# Nanobody variants against phosphoribosylglycinamide formyltransferase

The target is phosphoribosylglycinamide formyltransferase from Actinomycetota.

Target sequence: MLKIRQICLNFPETEERLNHGMPAFAVKNRSAFVFVQESKQRKNASIWFKALREVQEELIEQDPDRFFAPPYLGPAGWAGLRLDIDLDWSEVAQAMEEAWRLVAPKRAIKELDEATL

Starting nanobody, numbered sequentially along the chain: QLQLVESGGGLVQAGGSMRLSCAASGSFFGFVMGWHRQAPGKQRELVAAIGIDVTKYDDSVKGRFTISRDNTKNTVYLQMNSLKVEDTAVYYCARVLVTVDGREVYWGQGTQVTVSS

In silico complex, binder last:
């Protein structure tokens, strides 16, 4: 959880929200791009992140043990990733950045790109 | 896994042209990518970089080199025209990723470009 927060808050104009006590990451004045799904004493915590449908489908096809279509948001192209496994944090960071870029305004995308060029 | 594969290097006469390619592996899109080069005895230096809506060139290559991308193949290109002997270097593809530790640069293996007089 802390590492996901650290990654997401490194994006411009990004804030943490609480949806019924569960963390979500959103662009300010825009929609969330990540929900952190936890339950009490959950051994199978997960994140639900915005993705392109082609990416959602490829992730699930290539690795259905780790990736899934989350309830409610799966039909809209969102993907889920289990957190109760050994994670490849570069892979997680890629997923978070792609999700953020799907909701972020052009000025924020330009800011991130210019800072990294 | 985050892998970058360069191709297209080799020997070319001064005044000639060459096109380098760099494919990023995996299911996720490479949003900020670029080319650096390192001549013998010199530090690695930026040549060109590309984000979604921005590009950047080193002054020494402006007007001669063009960076472009094919988002459908997750591939970035460097078209090098009017090549000079001083362009001789190992050219490295780079991808910038936002991680828990901030920004990290991931490098390819490099491809040799040799410009003969």
């Amino acid at each position: 959880m802390l590492k996901i927060r650290q990654i997401c808050l490194n994006f411009p104009e990004t804030e943490e929200r609480l949806n019924h006590g569960m963390p979500a990451f959103a662009v300010k004045n825009r929609s969330a791009f990540v929900f952190v799904q936890e339950s009490k004493q959950r051994k199978n915590a997960s994140i639900w992140f915005k993705a392109l449908r082609e990416v959602q489908e490829e992730l699930i096809e290539q690795d259905p043990d780790r990736f899934f279509a989350p309830p409610y948001l799966g039909p809209a192209g969102w993907a889920g990733l289990r957190l109760d496994i050994d994670l490849d944090w570069s892979e997680v960071a890629q997923a978070m950045e792609e999700a953020w870029r799907l909701v972020a305004p052009k000025r924020a995308i330009k800011e991130l790109d210019e800072a990294t060029l | 896994q985050l892998q970058l594969v360069e191709s297209g290097g080799g020997l070319v006469q001064a005044g000639g042209s060459m096109r380098l390619s760099c494919a990023a592996s995996g299911s996720f899109f490479g949003f900020v990518m670029g080319w650096h080069r390192q001549a013998p005895g010199k530090q690695r230096e930026l040549v060109a970089a590309i984000g979604i809506d921005v590009t950047k060139y080193d002054d020494s290559v402006k007007g001669r080199f063009t960076i472009s991308r094919d988002n459908t193949k997750n591939t970035v290109y460097l078209q090098m025209n009017s090549l000079k002997v001083e362009d001789t270097a190992v050219y490295y593809c780079a991808r910038v990723l936002v991680t828990v530790d901030g920004r990290e640069v991931y490098w390819g293996q490099g491809t040799q470009v040799t410009v003969s007089s």

All structures, and every gain, loss or tie in binding, are computed rather than measured.

## The CDR loops and the target's helices

Binding-wise, the Phe31Trp/Gly51Met/Arg103Ser variant is predicted to be severely impaired relative to the start. In the starting nanobody, Phe31 rests on target Glu97, Glu98 and Arg101, Gly51 grazes target Asp113, and Arg103 lies against target Ala115 and Thr116. The variant cannot be placed reliably, so crowding by the larger side chains and loss of arginine's reach are only possible causes.

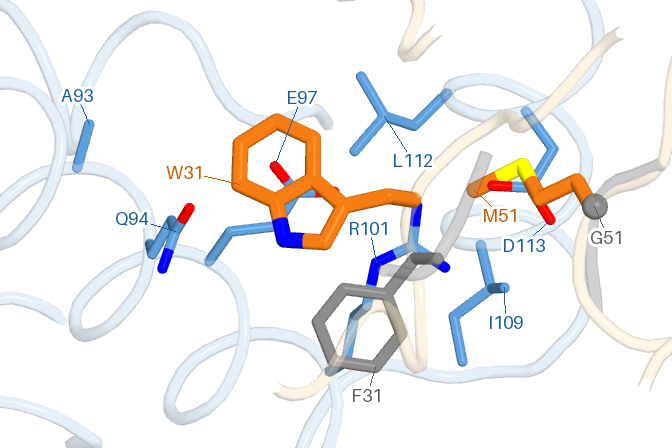
Phe31Trp and Gly51Met overlaid on the earlier pose near target Glu97, Arg101 and Asp113, with old side chains gray, new ones orange and target residues blue. Throughout, dashed lines are the polar contacts of just the one model drawn; the text goes by what most predictions agree on, which may be fewer bonds.

The Val32Thr/Lys56Trp/Val100Glu variant is set against the start, still the current lead, and its predicted binding is far inferior. Binder Val32 originally touches target Asp113 and Thr116, Lys56 meets target Leu117, and Val100 sits on target Lys3, Gln6 and Ile7. No dependable complex emerges. Both valines give way to more polar residues, which may spoil nonpolar packing.

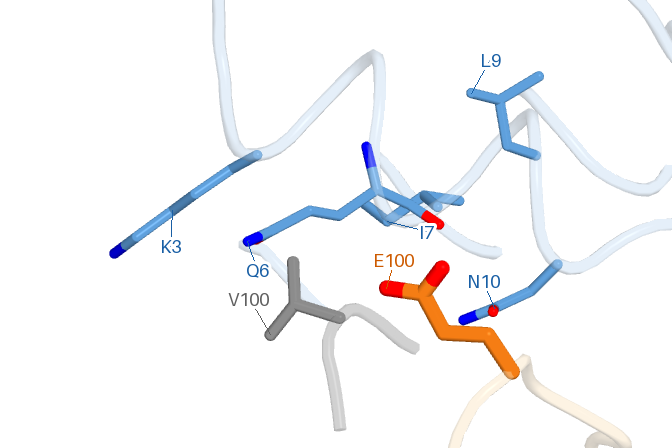
Val100Glu overlaid on the earlier pose beside target Lys3, Gln6 and Ile7.

The next trial evaluates Phe29Val/Arg95Leu/Thr99Gly. This binder is predicted to bind more strongly and becomes the current lead. Binder position 29 gives up a marginal contact with target Glu98, and position 95 loses its hydrogen bond and packing with target Gln94, which now bonds to the backbone of binder Ser27. Gly99 keeps the backbone hydrogen bond to target Asn10, and binder Arg103 gains a bond to the backbone of target Thr116. The loops may settle better, though no single swap can be credited.

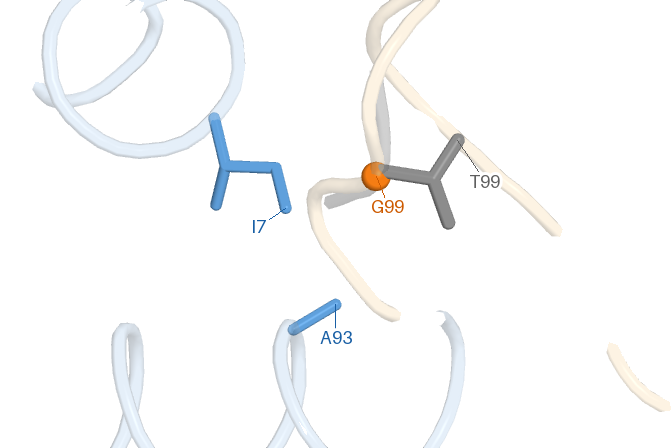
Thr99Gly beside target Ile7 and Ala93.

## CDR1 near target Arg101 and CDR3 near target Asn10

What Gly30Thr/Phe31Pro/Gly99Leu does is sharply reduce predicted binding. In the current lead, the backbones of Gly30 and Gly99 hydrogen-bond to target Arg101 and Asn10 respectively, and Phe31 covers target Gln94, Glu97 and Glu98. The variant's placement is uncertain. Proline removes the aromatic ring and restricts the backbone, which could distort CDR1.

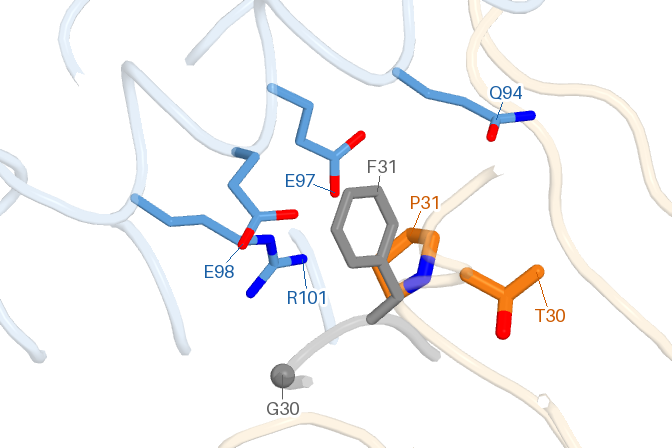
Phe31Pro and Gly30Thr with target Gln94, Glu97, Glu98 and Arg101.

In modelled binding, the Gly30Phe/Ile52Asp/Gly99Ser variant is heavily impaired. Binder Asp52 forms a salt bridge with target Arg101 and engages target Ile109 and Asp113, which isoleucine only brushed, while Ser99 keeps the bond to target Asn10. However, Phe30 loses the backbone bond to target Arg101, and binder Ser27 loses its bond to target Gln94. The new charge pair apparently cannot offset a loosened CDR1.

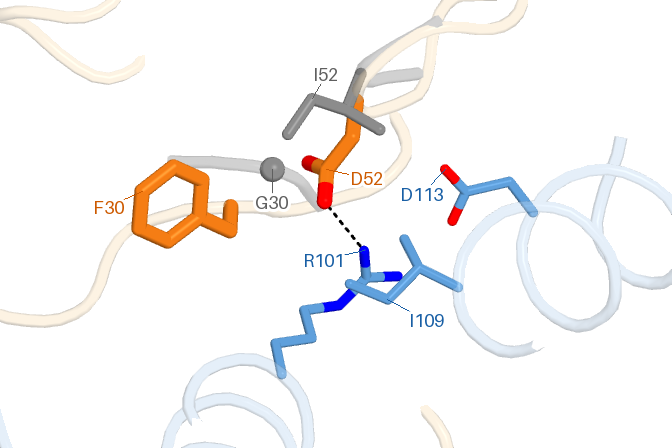
Ile52Asp and Gly30Phe with target Arg101, Ile109 and Asp113.

The Gly30Gln/Val98Met/Gly99Phe variant is compared with the current lead, and its predicted binding is about the same, so it is not adopted. The backbone bonds from these positions to target Arg101, Glu97 and Asn10 survive, suggesting that neither glycine is indispensable. Binder Phe99 adds packing on target Ile7, Trp89 and Ala93, but Met98 loses target Leu112 and Ser27 its bond to target Gln94. Gains and losses may cancel.

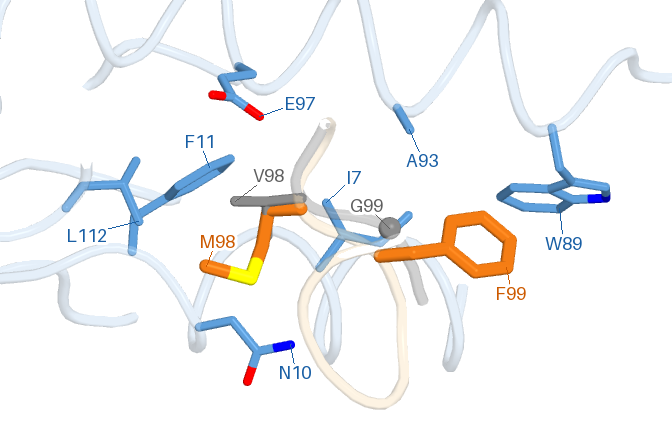
Val98Met and Gly99Phe with target Ile7, Phe11, Trp89 and Leu112.

With Phe31Thr/Ala49Ile/Gly99Tyr, the binder is expected to bind far more weakly than the current lead. The swaps remove the ring lying on target Gln94, Glu97 and Glu98, enlarge a residue at the edge of target Leu117, and add bulk beside target Asn10. Without a trustworthy model of the complex, their effects cannot be traced.

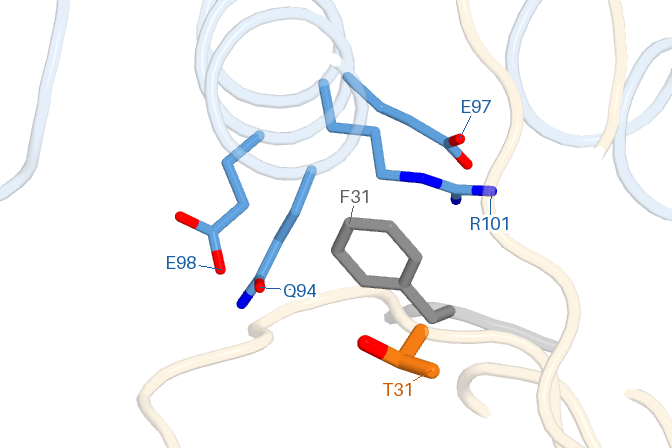
Phe31Thr overlaid on the earlier pose near target Gln94, Glu97 and Glu98.

The effect of Phe28Ser/Gly30Phe/Gly99Ser is a steep fall in predicted binding. Binder Phe28 had rested on target Gln94, with the glycines bonded to target Arg101 and Asn10, but the variant finds no well-defined position. Losing the ring may matter, although Gly30Phe/Gly99Ser also appeared in an earlier large loss with Phe28 intact.

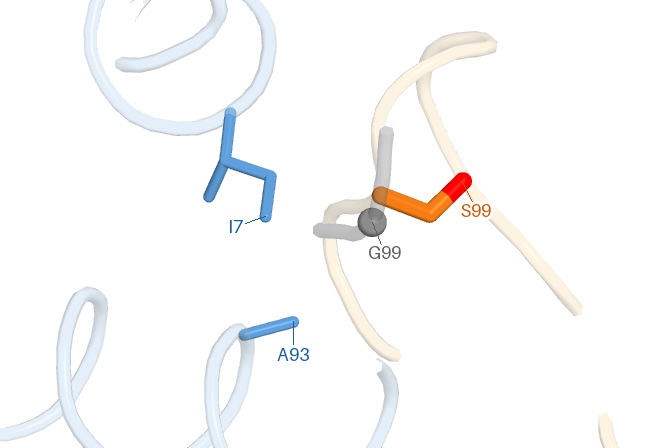
Gly99Ser beside target Ile7 and Ala93.

Binding-wise, the Phe31Arg/Val100Gln/Arg103His variant is predicted to be impaired. Binder Arg31 forms salt bridges with target Glu97 and Glu98, where the ring had simply packed, but also brings its positive charge close to target Arg101. Gln100 loses valine's contact with target Ile7, and His103 loses the hydrogen bond to the backbone of target Thr116. These costs plausibly outweigh the salt bridges.

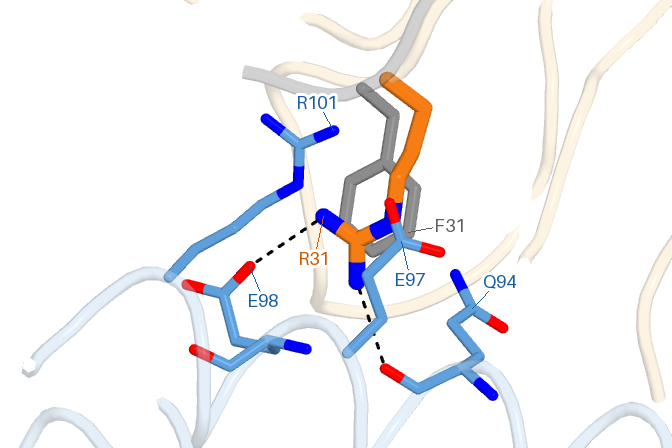
Phe31Arg with target Gln94, Glu97, Glu98 and Arg101.

The Ser27Arg/Val54Ile/Gly102Glu variant is set against the current lead, and its computed binding is indistinguishable, so the lead stays. Binder Arg27 keeps the bond to target Gln94, which uses the backbone and so may tolerate different side chains. Ile54 touches target Leu117 as valine did, and Glu102 turns a glancing contact with target Asn10 into packing without evident benefit.

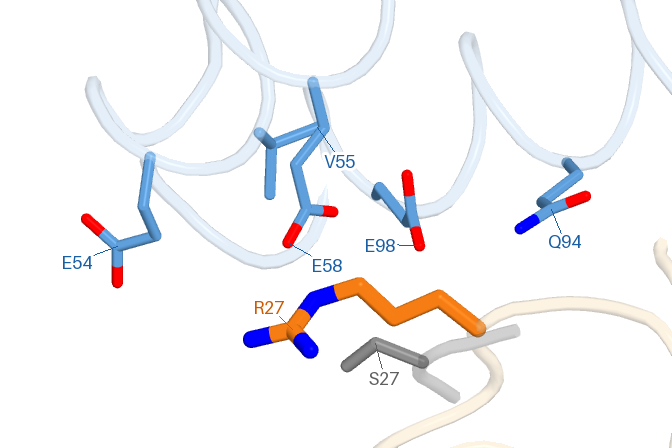
Ser27Arg with target Glu58, Gln94 and Glu98.

## CDR3 around target Phe11 and Leu112

The next trial evaluates Val29Phe/Leu97Ile/Val98Ile. This binder is predicted to bind more strongly and becomes the current lead. Binder Ile97 settles on target Ala93 and Gln94, where leucine made only light contacts. Ile98 retains valine's packing on target Asn10, Phe11 and Leu112 and its backbone bond to target Glu97. The restored Phe29 only skims target Arg101, but binder Phe31 now rests on that residue, and Ser27 and Ile52 gain hydrogen bonds to target Glu98 and Asp113. The isoleucines may fit more snugly, though the swaps are not tested separately.

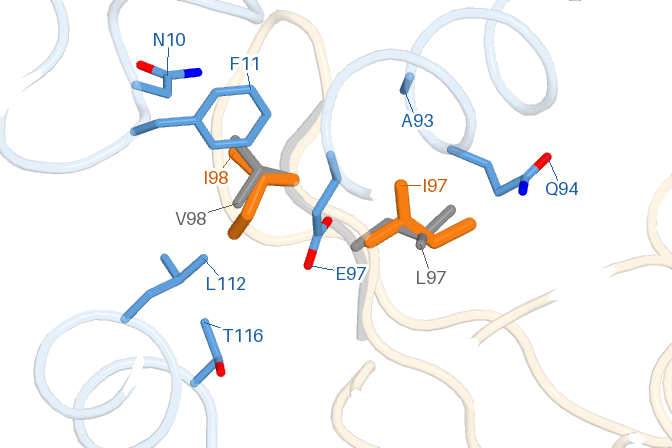
Val98Ile and Leu97Ile with target Phe11, Ala93, Gln94 and Leu112.

What Ile98Tyr/Asp101Ala does is greatly reduce modelled binding. Binder Tyr98 gains a hydrogen bond to target Thr116 but loses contact with target Phe11, and Ala101 gives up a faint contact with target Asn10. This partly hydrophobic site seems to suit an aliphatic side chain better than a large, polar-tipped ring, although removing the aspartate may also contribute.

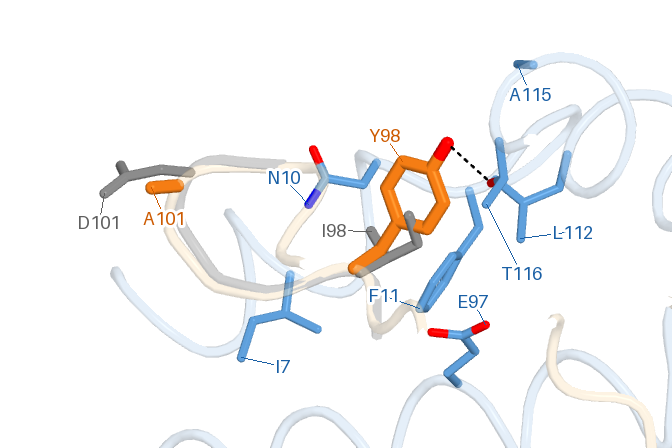
Ile98Tyr and Asp101Ala with target Asn10, Phe11, Leu112 and Thr116.

In predicted binding, the Gly51Pro/Ile98Glu/Gly99Glu variant is severely impaired. No reliable arrangement is found. Judging from the current lead, binder Glu98 would put a charge against nonpolar target Phe11 and Leu112, near acidic target Glu97, and Glu99 adds another beside it. Pro51 could also strain CDR2 where glycine brushed target Asp113 and Leu117.

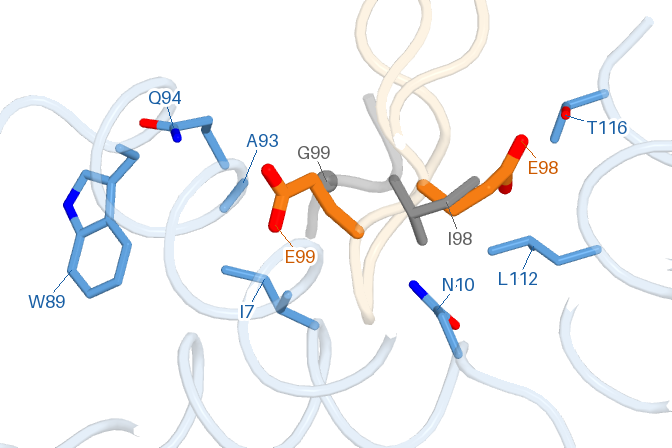
Ile98Glu and Gly99Glu overlaid on the earlier pose near target Asn10, Trp89 and Leu112.

## Target Glu97 and the two ends of the target chain

The Val32Lys/Val100Leu variant is compared with the current lead, and its predicted binding is superior, so both swaps are carried forward. Binder Lys32 trades packing on target Asp113 and Thr116 for a salt bridge with target Glu97, while still touching target Leu117. Leu100 keeps target Lys3 and Ile7 and exchanges Gln6 for the more hydrophobic Trp89. Binder Phe28 also gains target Phe49, Leu59 and Glu91. Together these changes appear to outweigh lysine's proximity to target Arg101 and the hydrogen bonds lost from binder Ser27 and Gly30.

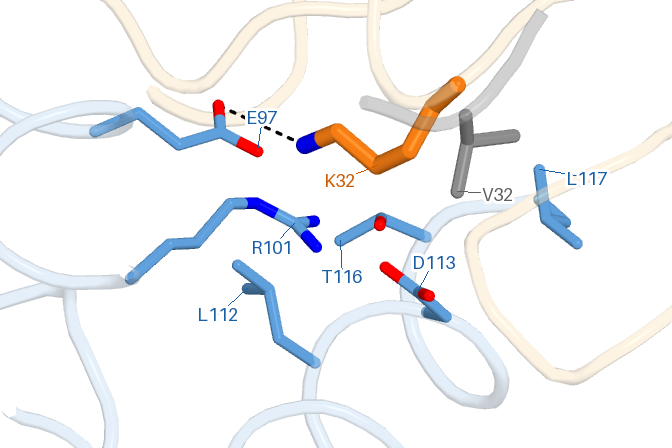
Val32Lys with target Glu97, Arg101, Asp113 and Leu117.

With Lys32Asn/Ile52Trp/Gly99Phe, the binder is expected to bind far more weakly than the current lead. Binder Asn32 replaces the salt bridge to target Glu97 with a hydrogen bond to target Thr116. Trp52 leaves target Ile109 and Asp113 for Arg101 and Leu102. Phe99 again reaches target Ile7, Trp89 and Ala93, but binder Leu100 loses that tryptophan, suggesting that the neighbors compete for one surface.

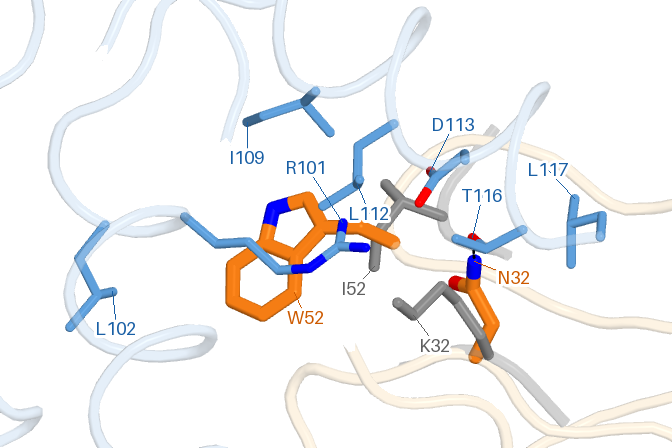
Lys32Asn and Ile52Trp with target Arg101, Leu102, Ile109 and Thr116.

The effect of Lys32Asn/Ile50Phe/Asp53Lys is to reduce predicted binding. Binder Asn32 hydrogen-bonds to target Glu97 and Thr116 but cannot supply lysine's charge, and position 50 remains marginal to target Leu117. Lys53 makes more contact than aspartate did, including packing on target Ile109 and Lys110, yet sits near the like charge of target Lys106. That repulsion and the missing salt bridge are both plausible causes.

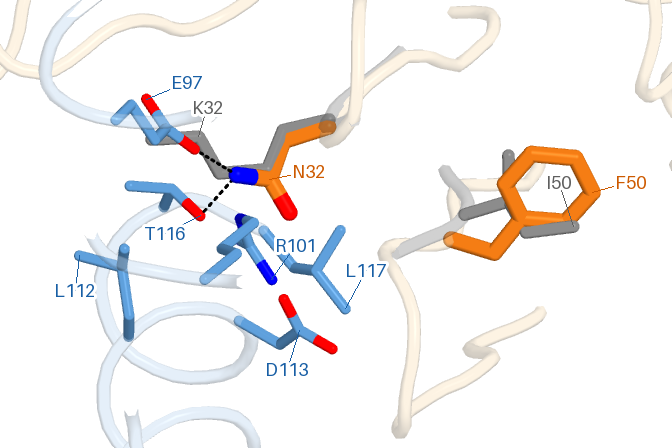
Lys32Asn and Ile50Phe with target Glu97, Thr116 and Leu117.

Binding-wise, the Gly51Trp/Leu100Ser/Arg103Lys variant is predicted to be greatly impaired. It has no credible bound position, so any explanation rests on the current lead. Serine is probably too small and polar to replace leucine on target Lys3, Ile7 and Trp89. Tryptophan may crowd the space by target Asp113 and Leu117, and lysine may not reproduce arginine's bond to target Thr116.

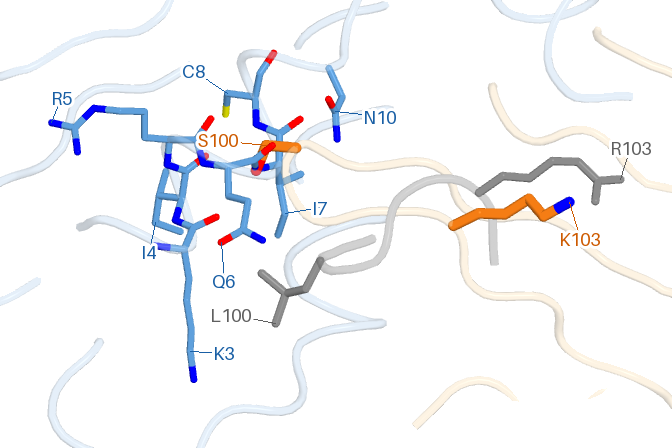
Leu100Ser and Arg103Lys overlaid on the earlier pose, with target Lys3, Ile7 and Asn10.

## The whole interface

The best design overall is the one reached with Val32Lys/Val100Leu. It differs from the start by Val32Lys/Arg95Leu/Leu97Ile/Val98Ile/Thr99Gly/Val100Leu, has a confidently modelled interface, and is predicted to bind far better.

Its sequence: QLQLVESGGGLVQAGGSMRLSCAASGSFFGFKMGWHRQAPGKQRELVAAIGIDVTKYDDSVKGRFTISRDNTKNTVYLQMNSLKVEDTAVYYCALVIIGLDGREVYWGQGTQVTVSS

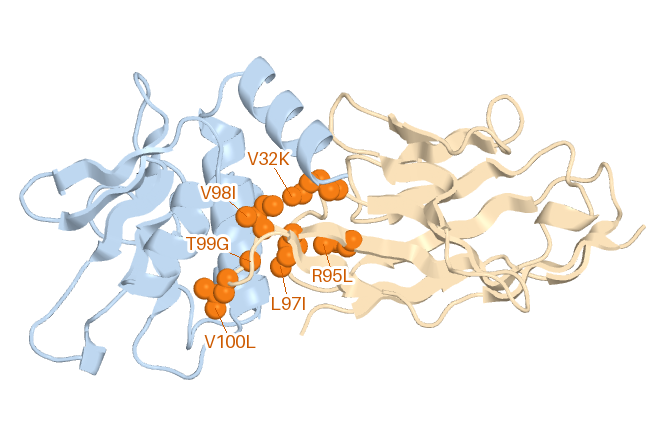
The final complex, with the target pale blue, the binder pale orange and side chains that differ from the start as orange spheres.

The predictions favor aromatic rings at binder positions 28 and 31, with Phe28 on the patch around target Phe49, Leu59 and Ala95, and Phe31 across target Glu97, Glu98 and Arg101. In CDR3 they favor branched aliphatic side chains: Ile97 on target Ser90 and Gln94, Ile98 against target Phe11 and Leu112, and Leu100 on target Ile7 and Trp89. Positive charge is favored where it has a partner, as with Lys32 at target Glu97 and Arg103 at the backbone of target Thr116. In CDR2, Ala49, Ile52, Val54 and Lys56 cover the target's C-terminal stretch from Ile109 to Leu117.

The predictions disfavor variants that replace binder Phe31, Gly51 or Ile52, put polar residues at 98 or 100, or exchange Lys32 for asparagine. Glycine is the best-supported choice at 99, and a new salt bridge is no guarantee of a gain when other contacts are lost. Because every trial combines swaps, these preferences are inferred from combinations rather than established one position at a time.